# Designing a minibinder against SarZ

The target is the HTH-type transcriptional regulator SarZ from Bacillota.

Target sequence: MDAFAAQLNGLLVDTFRTILKVEEQMLRDRHTLDLSISEMHLIESVGKGKEEGLTISSIAEDLSISLPSVTVAINKLQAKGYVEKFRGGTDSRMVYVKLTRNGRHVDAMHRRFHEIMVENIARDMDEAEKEALSRGIVRLNAFFRGKLKPEVN

Starting binder: PSEEEREEERRYQKIAKELMEKFKGILREELGERWAKLLENAYKDLNKRGFSGKEIIGDLEFLYKTAMASQ

A model of the two together, with the target as the first chain:
Amino acid sequence: MDAFAAQLNGLLVDTFRTILKVEEQMLRDRHTLDLSISEMHLIESVGKGKEEGLTISSIAEDLSISLPSVTVAINKLQAKGYVEKFRGGTDSRMVYVKLTRNGRHVDAMHRRFHEIMVENIARDMDEAEKEALSRGIVRLNAFFRGKLKPEVN
Amino acid sequence: PSEEEREEERRYQKIAKELMEKFKGILREELGERWAKLLENAYKDLNKRGFSGKEIIGDLEFLYKTAMASQ
Repeated sequence: MDAFAAQLNGLLVDTFRTILKVEEQMLRDRHTLDLSISEMHLIESVGKGKEEGLTISSIAEDLSISLPSVTVAINKLQAKGYVEKFRGGTDSRMVYVKLTRNGRHVDAMHRRFHEIMVENIARDMDEAEKEALSRGIVRLNAFFRGKLKPEVN
Repeated sequence: PSEEEREEERRYQKIAKELMEKFKGILREELGERWAKLLENAYKDLNKRGFSGKEIIGDLEFLYKTAMASQ
């Protein structure tokens, strides 16, 4: 394994572990939240729909998990007061999910937390470094998204 | 809401603004202008979204601690 390949392998493994640990620490530091990491990611996904909301199917696709799993998790989050289900305007058979006031608060703070982390990462990078990082991340994202199963049940 | 509740909310909003200015100043001096701007923008966004002064105080404390701990 050449030096680049060995370094990339070590960095990817360590980075994935560290990202999860940082997310766990953020939840502990906000000890008044009754949310898991997976629930935070679900709230973030729902928030992408803004006031129009998202369907269960769209959320499942965004998170690459099954429709039944999203349905169970959404019901739990609704019971906790972070999301609400509602029917579409012109097609009452379509069920949408959007964030409540409390859900929007949690989502806003989560997004600000990530903004702080990204600013710290980028602080001392020049423009060439930023461009190279962006190209690398785009390639990694495309690769791993291509490994995910397209089916959502 | 009662007049007493409205007066309490105004007091918390004043405290939140004062705390934002304090933390912004510290972040600017210790970490730089970009961090001060990030905190101020967070404060403005939380206000625009209609969160209470008490909620904003807690949010500012969390964001400030997060920024300082990242160093």

Every structure and binding outcome here is a computational prediction, and nothing was measured.

## Helix 2 and the central polar contacts

Step 1 is Trp35Phe/Asp45Tyr/Phe51Tyr. In the starting binder, Trp35 lies against the target's Ile116, Glu119 and Asn120, Asp45 forms a salt bridge with its Arg112, and Phe51 rests on its Arg101 and His105. The combination is predicted to impair binding, and the variant cannot be placed reliably. Losing the salt bridge could matter, but no single substitution can be blamed.

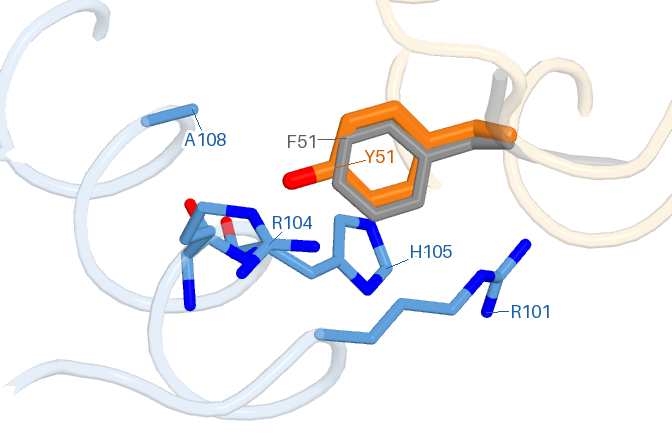
Phe51Tyr overlaid on the parent's pose near target Arg101, Arg104, His105 and Ala108, with the old side chain gray, the new one orange and target residues blue. Dashes in these pictures mark polar contacts in a single prediction; the text goes by what most predictions agree on, which may be fewer bonds.

Step 2, Asp59Glu, lengthens a helix 3 residue that pairs with the target's Arg30, hydrogen bonds to its His105 and touches its Met109. The variant is predicted to bind worse, and its pose is uncertain. The charge is unchanged, so the reach of the carboxylate probably matters.

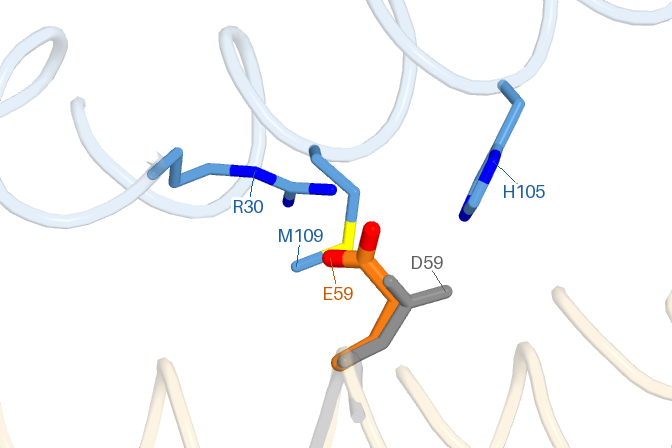
Asp59Glu overlaid on the parent's pose, beside target Arg30, His105 and Met109.

Step 3 tries Trp35Tyr on the helix 2 ring that covers the target's Ile116, Glu119 and Asn120. The modelled interface improves greatly, and this becomes the parent. Tyr35 gives up Ile116 but hydrogen bonds to both the side chain and backbone of target Asn120, while binder Gln71 loses its bonds to target Asn120 and Arg123. A ring tipped with a hydroxyl seems well suited to this polar patch.

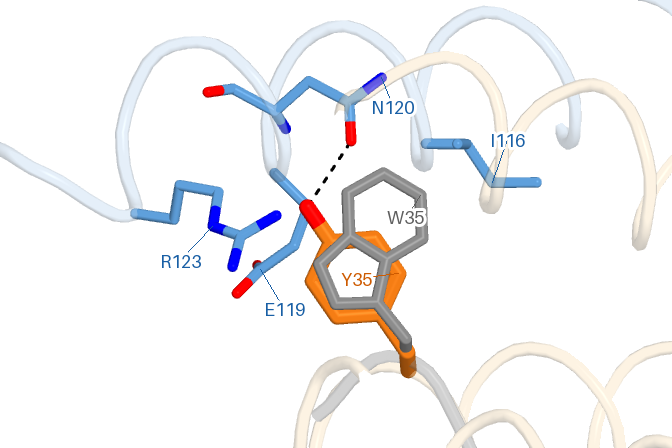
Trp35Tyr with target Ile116, Glu119, Asn120 and Arg123.

## Along the target's Met109 to Ile116 stretch

In step 4, Ala67Met extends a helix 3 residue that only grazes the target's Ile116 and Asn120. Predicted binding is about the same, so the parent stays. Met67 reaches Ile116, but binder Leu63 and Ser70 lose contact with target Arg112 and Asn120 respectively, which may cancel the gain.

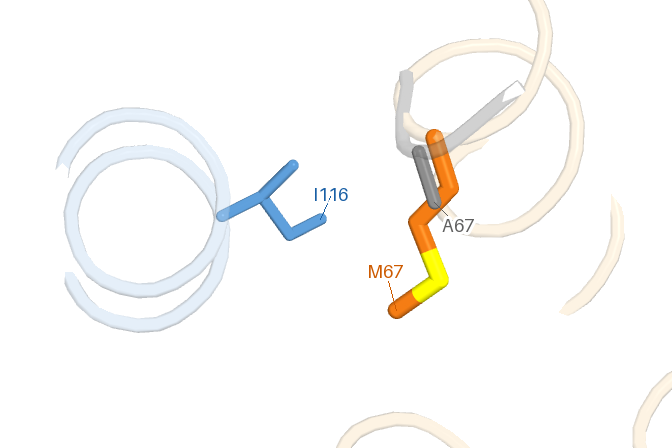
Ala67Met beside target Ile116.

Step 5 is Phe62Trp, where the helix 3 phenylalanine nestles among the target's Met26, Arg30, Met109 and Phe113. The modelled interface deteriorates. Trp62 keeps the same partners, but binder Gly50 loses its backbone hydrogen bond to target Arg101, and binder Glu55 leaves target His105. In this parent, the larger ring may shift the binder slightly.

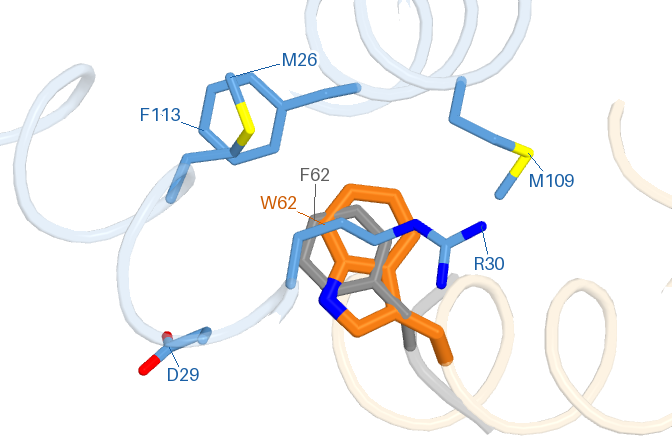
Phe62Trp among target Met26, Asp29, Arg30, Met109 and Phe113.

Step 6, Ala42Met, enlarges a helix 2 residue that sits against the target's Arg112. It is predicted to impair binding severely. Met42 still touches Arg112, while binder Leu46 loses target Met109. The likely reason is that a long side chain props the helices apart where alanine lets them approach.

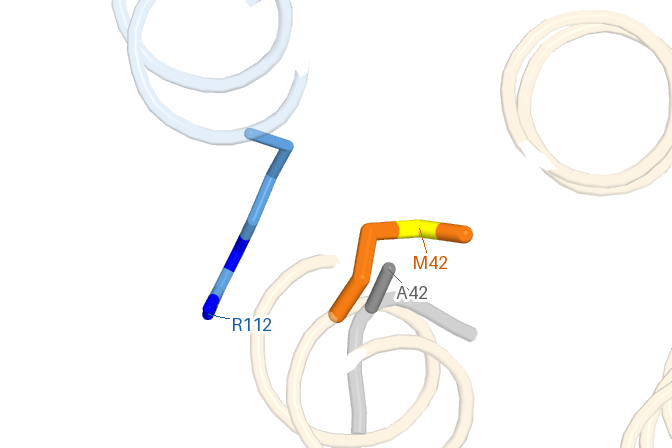
Ala42Met against target Arg112.

Step 7 combines Asn41Glu/Asp59Leu/Phe62Ile. In the parent, Asn41 just brushes the target's Arg112, Asp59 bonds to its Arg30 and His105, and Phe62 fills the site by its Met26 and Phe113. This variant is predicted to bind far worse, with no trustworthy pose. Removing the carboxylate and the aromatic ring are both plausible causes, though their effects cannot be separated.

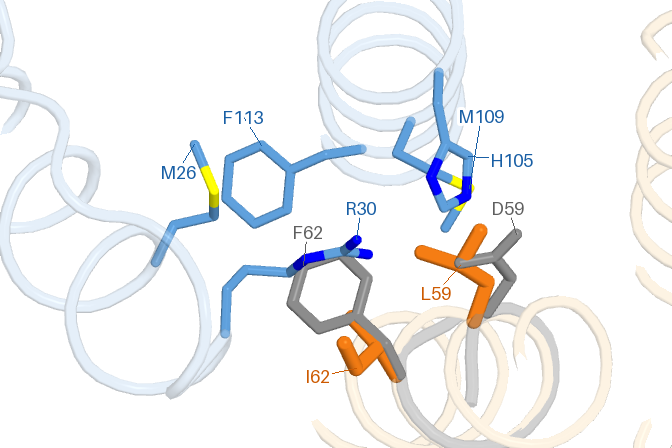
Phe62Ile and Asp59Leu overlaid on the parent's pose, near target Met26, Arg30, His105, Met109 and Phe113.

Step 8 is Leu38Trp/Asn41Glu/Phe51Tyr. Leu38 lies along the target's Glu115, Ile116 and Glu119, Asn41 skims its Arg112, and Phe51 meets its Arg101, Arg104 and His105. The modelled interface is about as good as before, and the parent is kept.

Trp38 hydrogen bonds to target Glu115, Tyr51 bonds to the target backbone at Arg101 and His105, and Glu41 makes little contact. Meanwhile, binder Asp45 loses its salt bridge, Gly50 its bond to target Arg101, and Tyr35 its bond to the target backbone. The new polar contacts appear to be paid for with old ones.

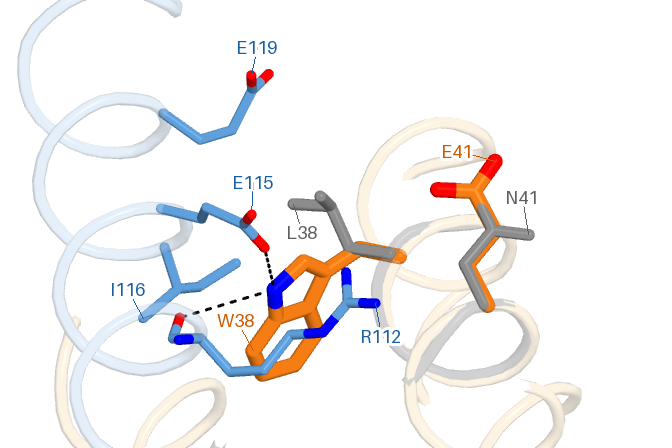
Leu38Trp and Asn41Glu with target Arg112, Glu115, Ile116 and Glu119.

## Helix 3 and its surroundings

Step 9 brings together Ile56Leu/Phe62Trp/Ala67Met. Ile56 has no lasting target contact, Phe62 sits among the target's Met26, Arg30, Met109 and Phe113, and Ala67 is at the fringe of its Ile116 and Asn120. The set is predicted to improve binding, and all three substitutions are carried forward.

Trp62 keeps those partners, Met67 reaches Ile116, and Leu56 stays off the target. Binder Gln71 regains its bond to target Arg123, although binder Leu63 and Ser70 lose some packing. On their own, Trp62 was unfavorable and Met67 neutral, so context evidently matters. Leu56 might adjust how helix 3 sits, but it is never tested alone, and the contacts do not settle the cause.

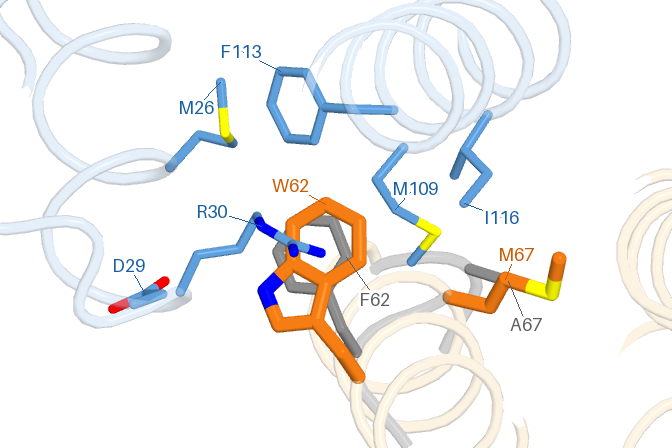
Phe62Trp and Ala67Met with target Met26, Asp29, Arg30, Met109, Phe113 and Ile116.

Step 10 is Leu38Lys/Gly50Tyr/Asp59Gln. Leu38 touches the target's Glu119, the backbone of loop residue Gly50 bonds to its Arg101, and Asp59 engages its His105 and Met109. The modelled interface deteriorates sharply, and the binder's position becomes uncertain. Replacing glycine could strain the loop, and glutamine is both longer than aspartate and uncharged, but neither effect is isolated.

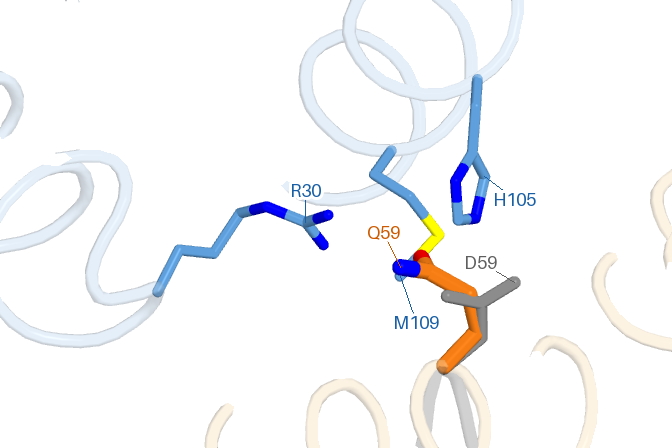
Asp59Gln overlaid on the parent's pose, near target Arg30, His105 and Met109.

Step 11, Thr66Ile, changes a residue resting on the target's Phe113 and Ile116. Predicted binding is essentially unchanged, and threonine stays. Isoleucine touches the same residues, suggesting that either beta-branched side chain covers this spot adequately.

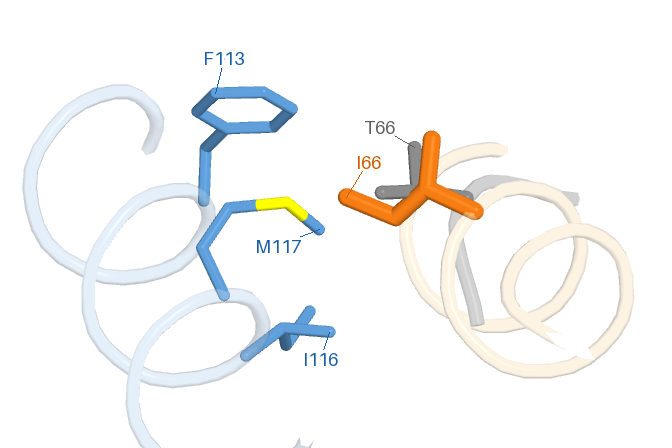
Thr66Ile beside target Phe113, Ile116 and Met117.

## Helix 1 and the end of helix 2

Step 12 makes Glu9Asp in helix 1, where the glutamate has no persistent contact with the target. The variant is predicted to bind about as well as the parent and is not kept. Asp9 also stays clear of the target, so little effect is expected from this charge-preserving swap.

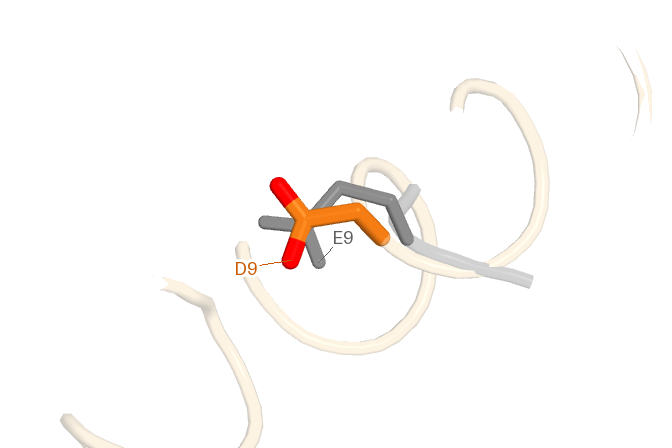
Glu9Asp, with no target residue close enough to draw.

Step 13 is Arg49Gln at the end of helix 2, where the arginine lightly touches the target's Ala108. The substitution is predicted to improve binding and joins the parent. Gln49 makes only glancing contact with target Arg104 and Ala108, so packing explains little. Removing a positive charge near the target's Arg101, Arg104 and Arg112 may ease repulsion.

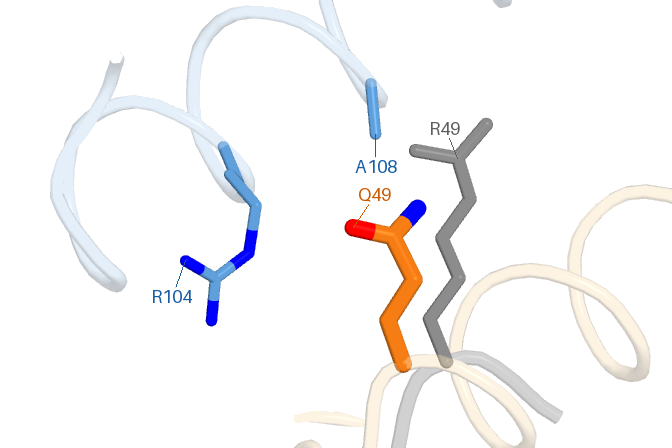
Arg49Gln near target Arg104 and Ala108.

## Around the target's Met109 and His105

Step 14, Leu63Glu, replaces a helix 3 leucine that leans on the target's Met109. The variant is predicted to bind much worse. Glu63 touches target Arg112 instead, without forming a salt bridge, while binder Asp59 loses target Met109 and binder Trp62 loses target Met26. A carboxylate probably disrupts this nonpolar cluster, even with an arginine nearby.

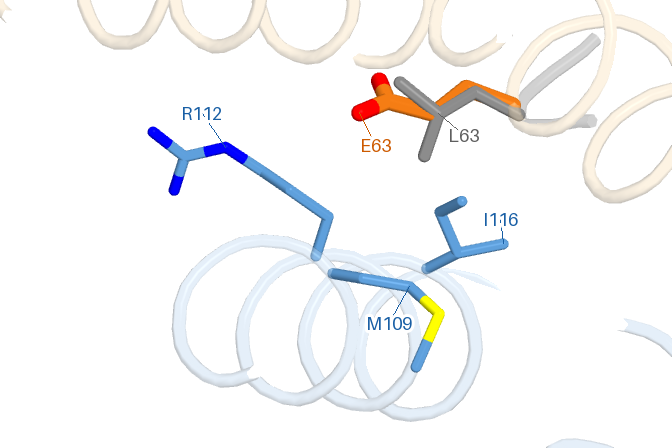
Leu63Glu with target Met109, Arg112 and Ile116.

Step 15 is Tyr35Asn/Phe51Asn/Ser70Glu. Tyr35 lies against the target's Glu119 and Arg123, both Tyr35 and Ser70 hydrogen bond to its Asn120, and Phe51 covers its Arg101, Arg104 and His105. Together the substitutions are predicted to impair binding greatly.

Asn35 hardly reaches the target, and Glu70 touches target Met117 and Asn120 without serine's hydrogen bond. Asn51 bonds to target Arg101 but covers less, and binder Glu55 slips off target His105. Losing both aromatic rings is a likely cost, though the glutamate may contribute too.

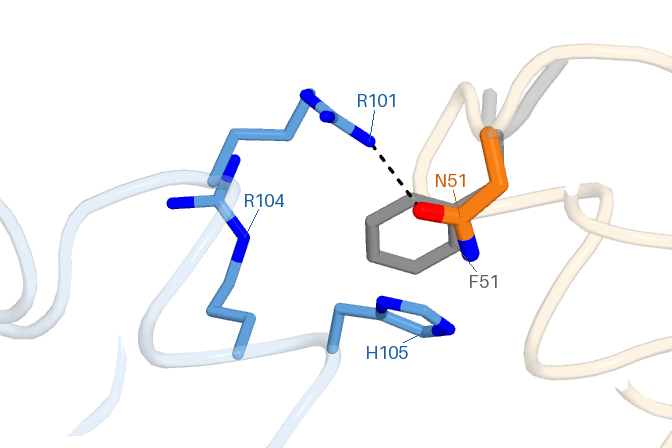
Phe51Asn beside target Arg101, Arg104 and His105.

Step 16, Phe51Leu, changes only the loop ring that spans the target's Arg101, Arg104 and His105. The modelled interface deteriorates. Leu51 retains just His105, and binder Glu55 again loses contact with that histidine. Binder Gln49 settles against target Arg104 and binder Gly50 bonds to target Arg101, but these do not compensate. A flat ring likely suits the arginine and histidine side chains better than a branched aliphatic group.

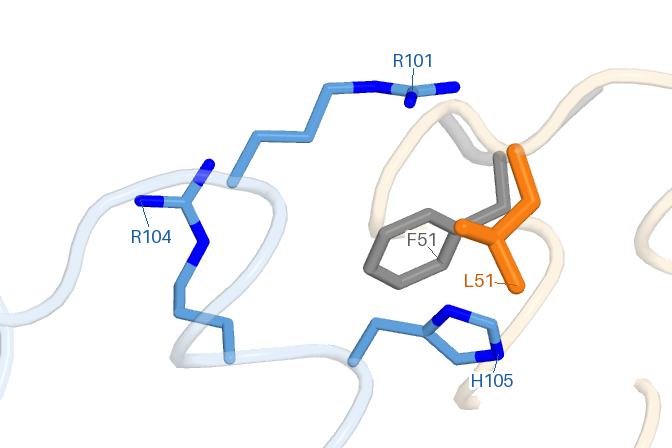
Phe51Leu beside target Arg101, Arg104 and His105.

Step 17 is Asp59Trp. Here the aspartate forms a salt bridge with the target's Arg30, hydrogen bonds to its His105 and touches its Met109. The variant is predicted to bind far worse.

Trp59 still bonds to His105 and adds target Ala108, but the salt bridge is gone. Binder Phe51, Trp62 and Leu63 also lose target Arg101, Met26 and Met109 respectively. Taken with Asp59Glu, this suggests that the site needs a short side chain, probably with a negative charge as well.

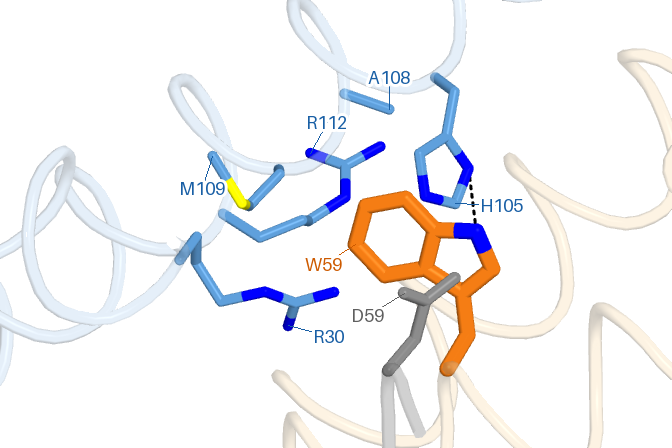
Asp59Trp with target Arg30, His105, Ala108, Met109 and Arg112.

## The resulting interface

The best design is the parent from step 13, carrying Trp35Tyr/Arg49Gln/Ile56Leu/Phe62Trp/Ala67Met. It is predicted to bind far better than the starting binder, and its interface is modelled with confidence.

Final binder: PSEEEREEERRYQKIAKELMEKFKGILREELGERYAKLLENAYKDLNKQGFSGKELIGDLEWLYKTMMASQ

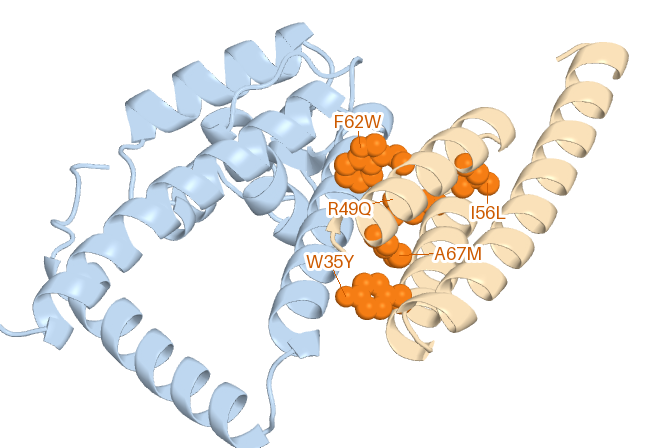
The final complex, with the target pale blue, the binder pale orange and side chains that differ from the start shown as orange spheres.

The predictions favor a binder that lays helices 2 and 3 along the target helix running from Arg101 to Arg123. At one end, binder position 35 is best served by tyrosine, which hydrogen bonds to target Asn120, as do binder Ser70 and Gln71. At the other, binder position 51 prefers an aromatic ring against the target's Arg101 and His105, with neutral glutamine favored over arginine at nearby position 49.

Between them, the models favor aspartate at binder position 59 for the target's Arg30 and His105, a small residue at 42, and nonpolar leucine at 63. An aromatic ring at 62 occupies the site by target Met26, Met109 and Phe113, although tryptophan comes out ahead only in the design that also has Leu56 and Met67. Position 66 accepts threonine or isoleucine. Binder Arg34, Asp45 and Glu55 form salt bridges with target Glu119, Arg112 and Arg101 respectively, though none is tested alone.

The predictions argue against extra bulk at binder positions 42 and 59, a negative charge at 63, loss of the ring at 51, and a positive charge at 49 near the target's arginines.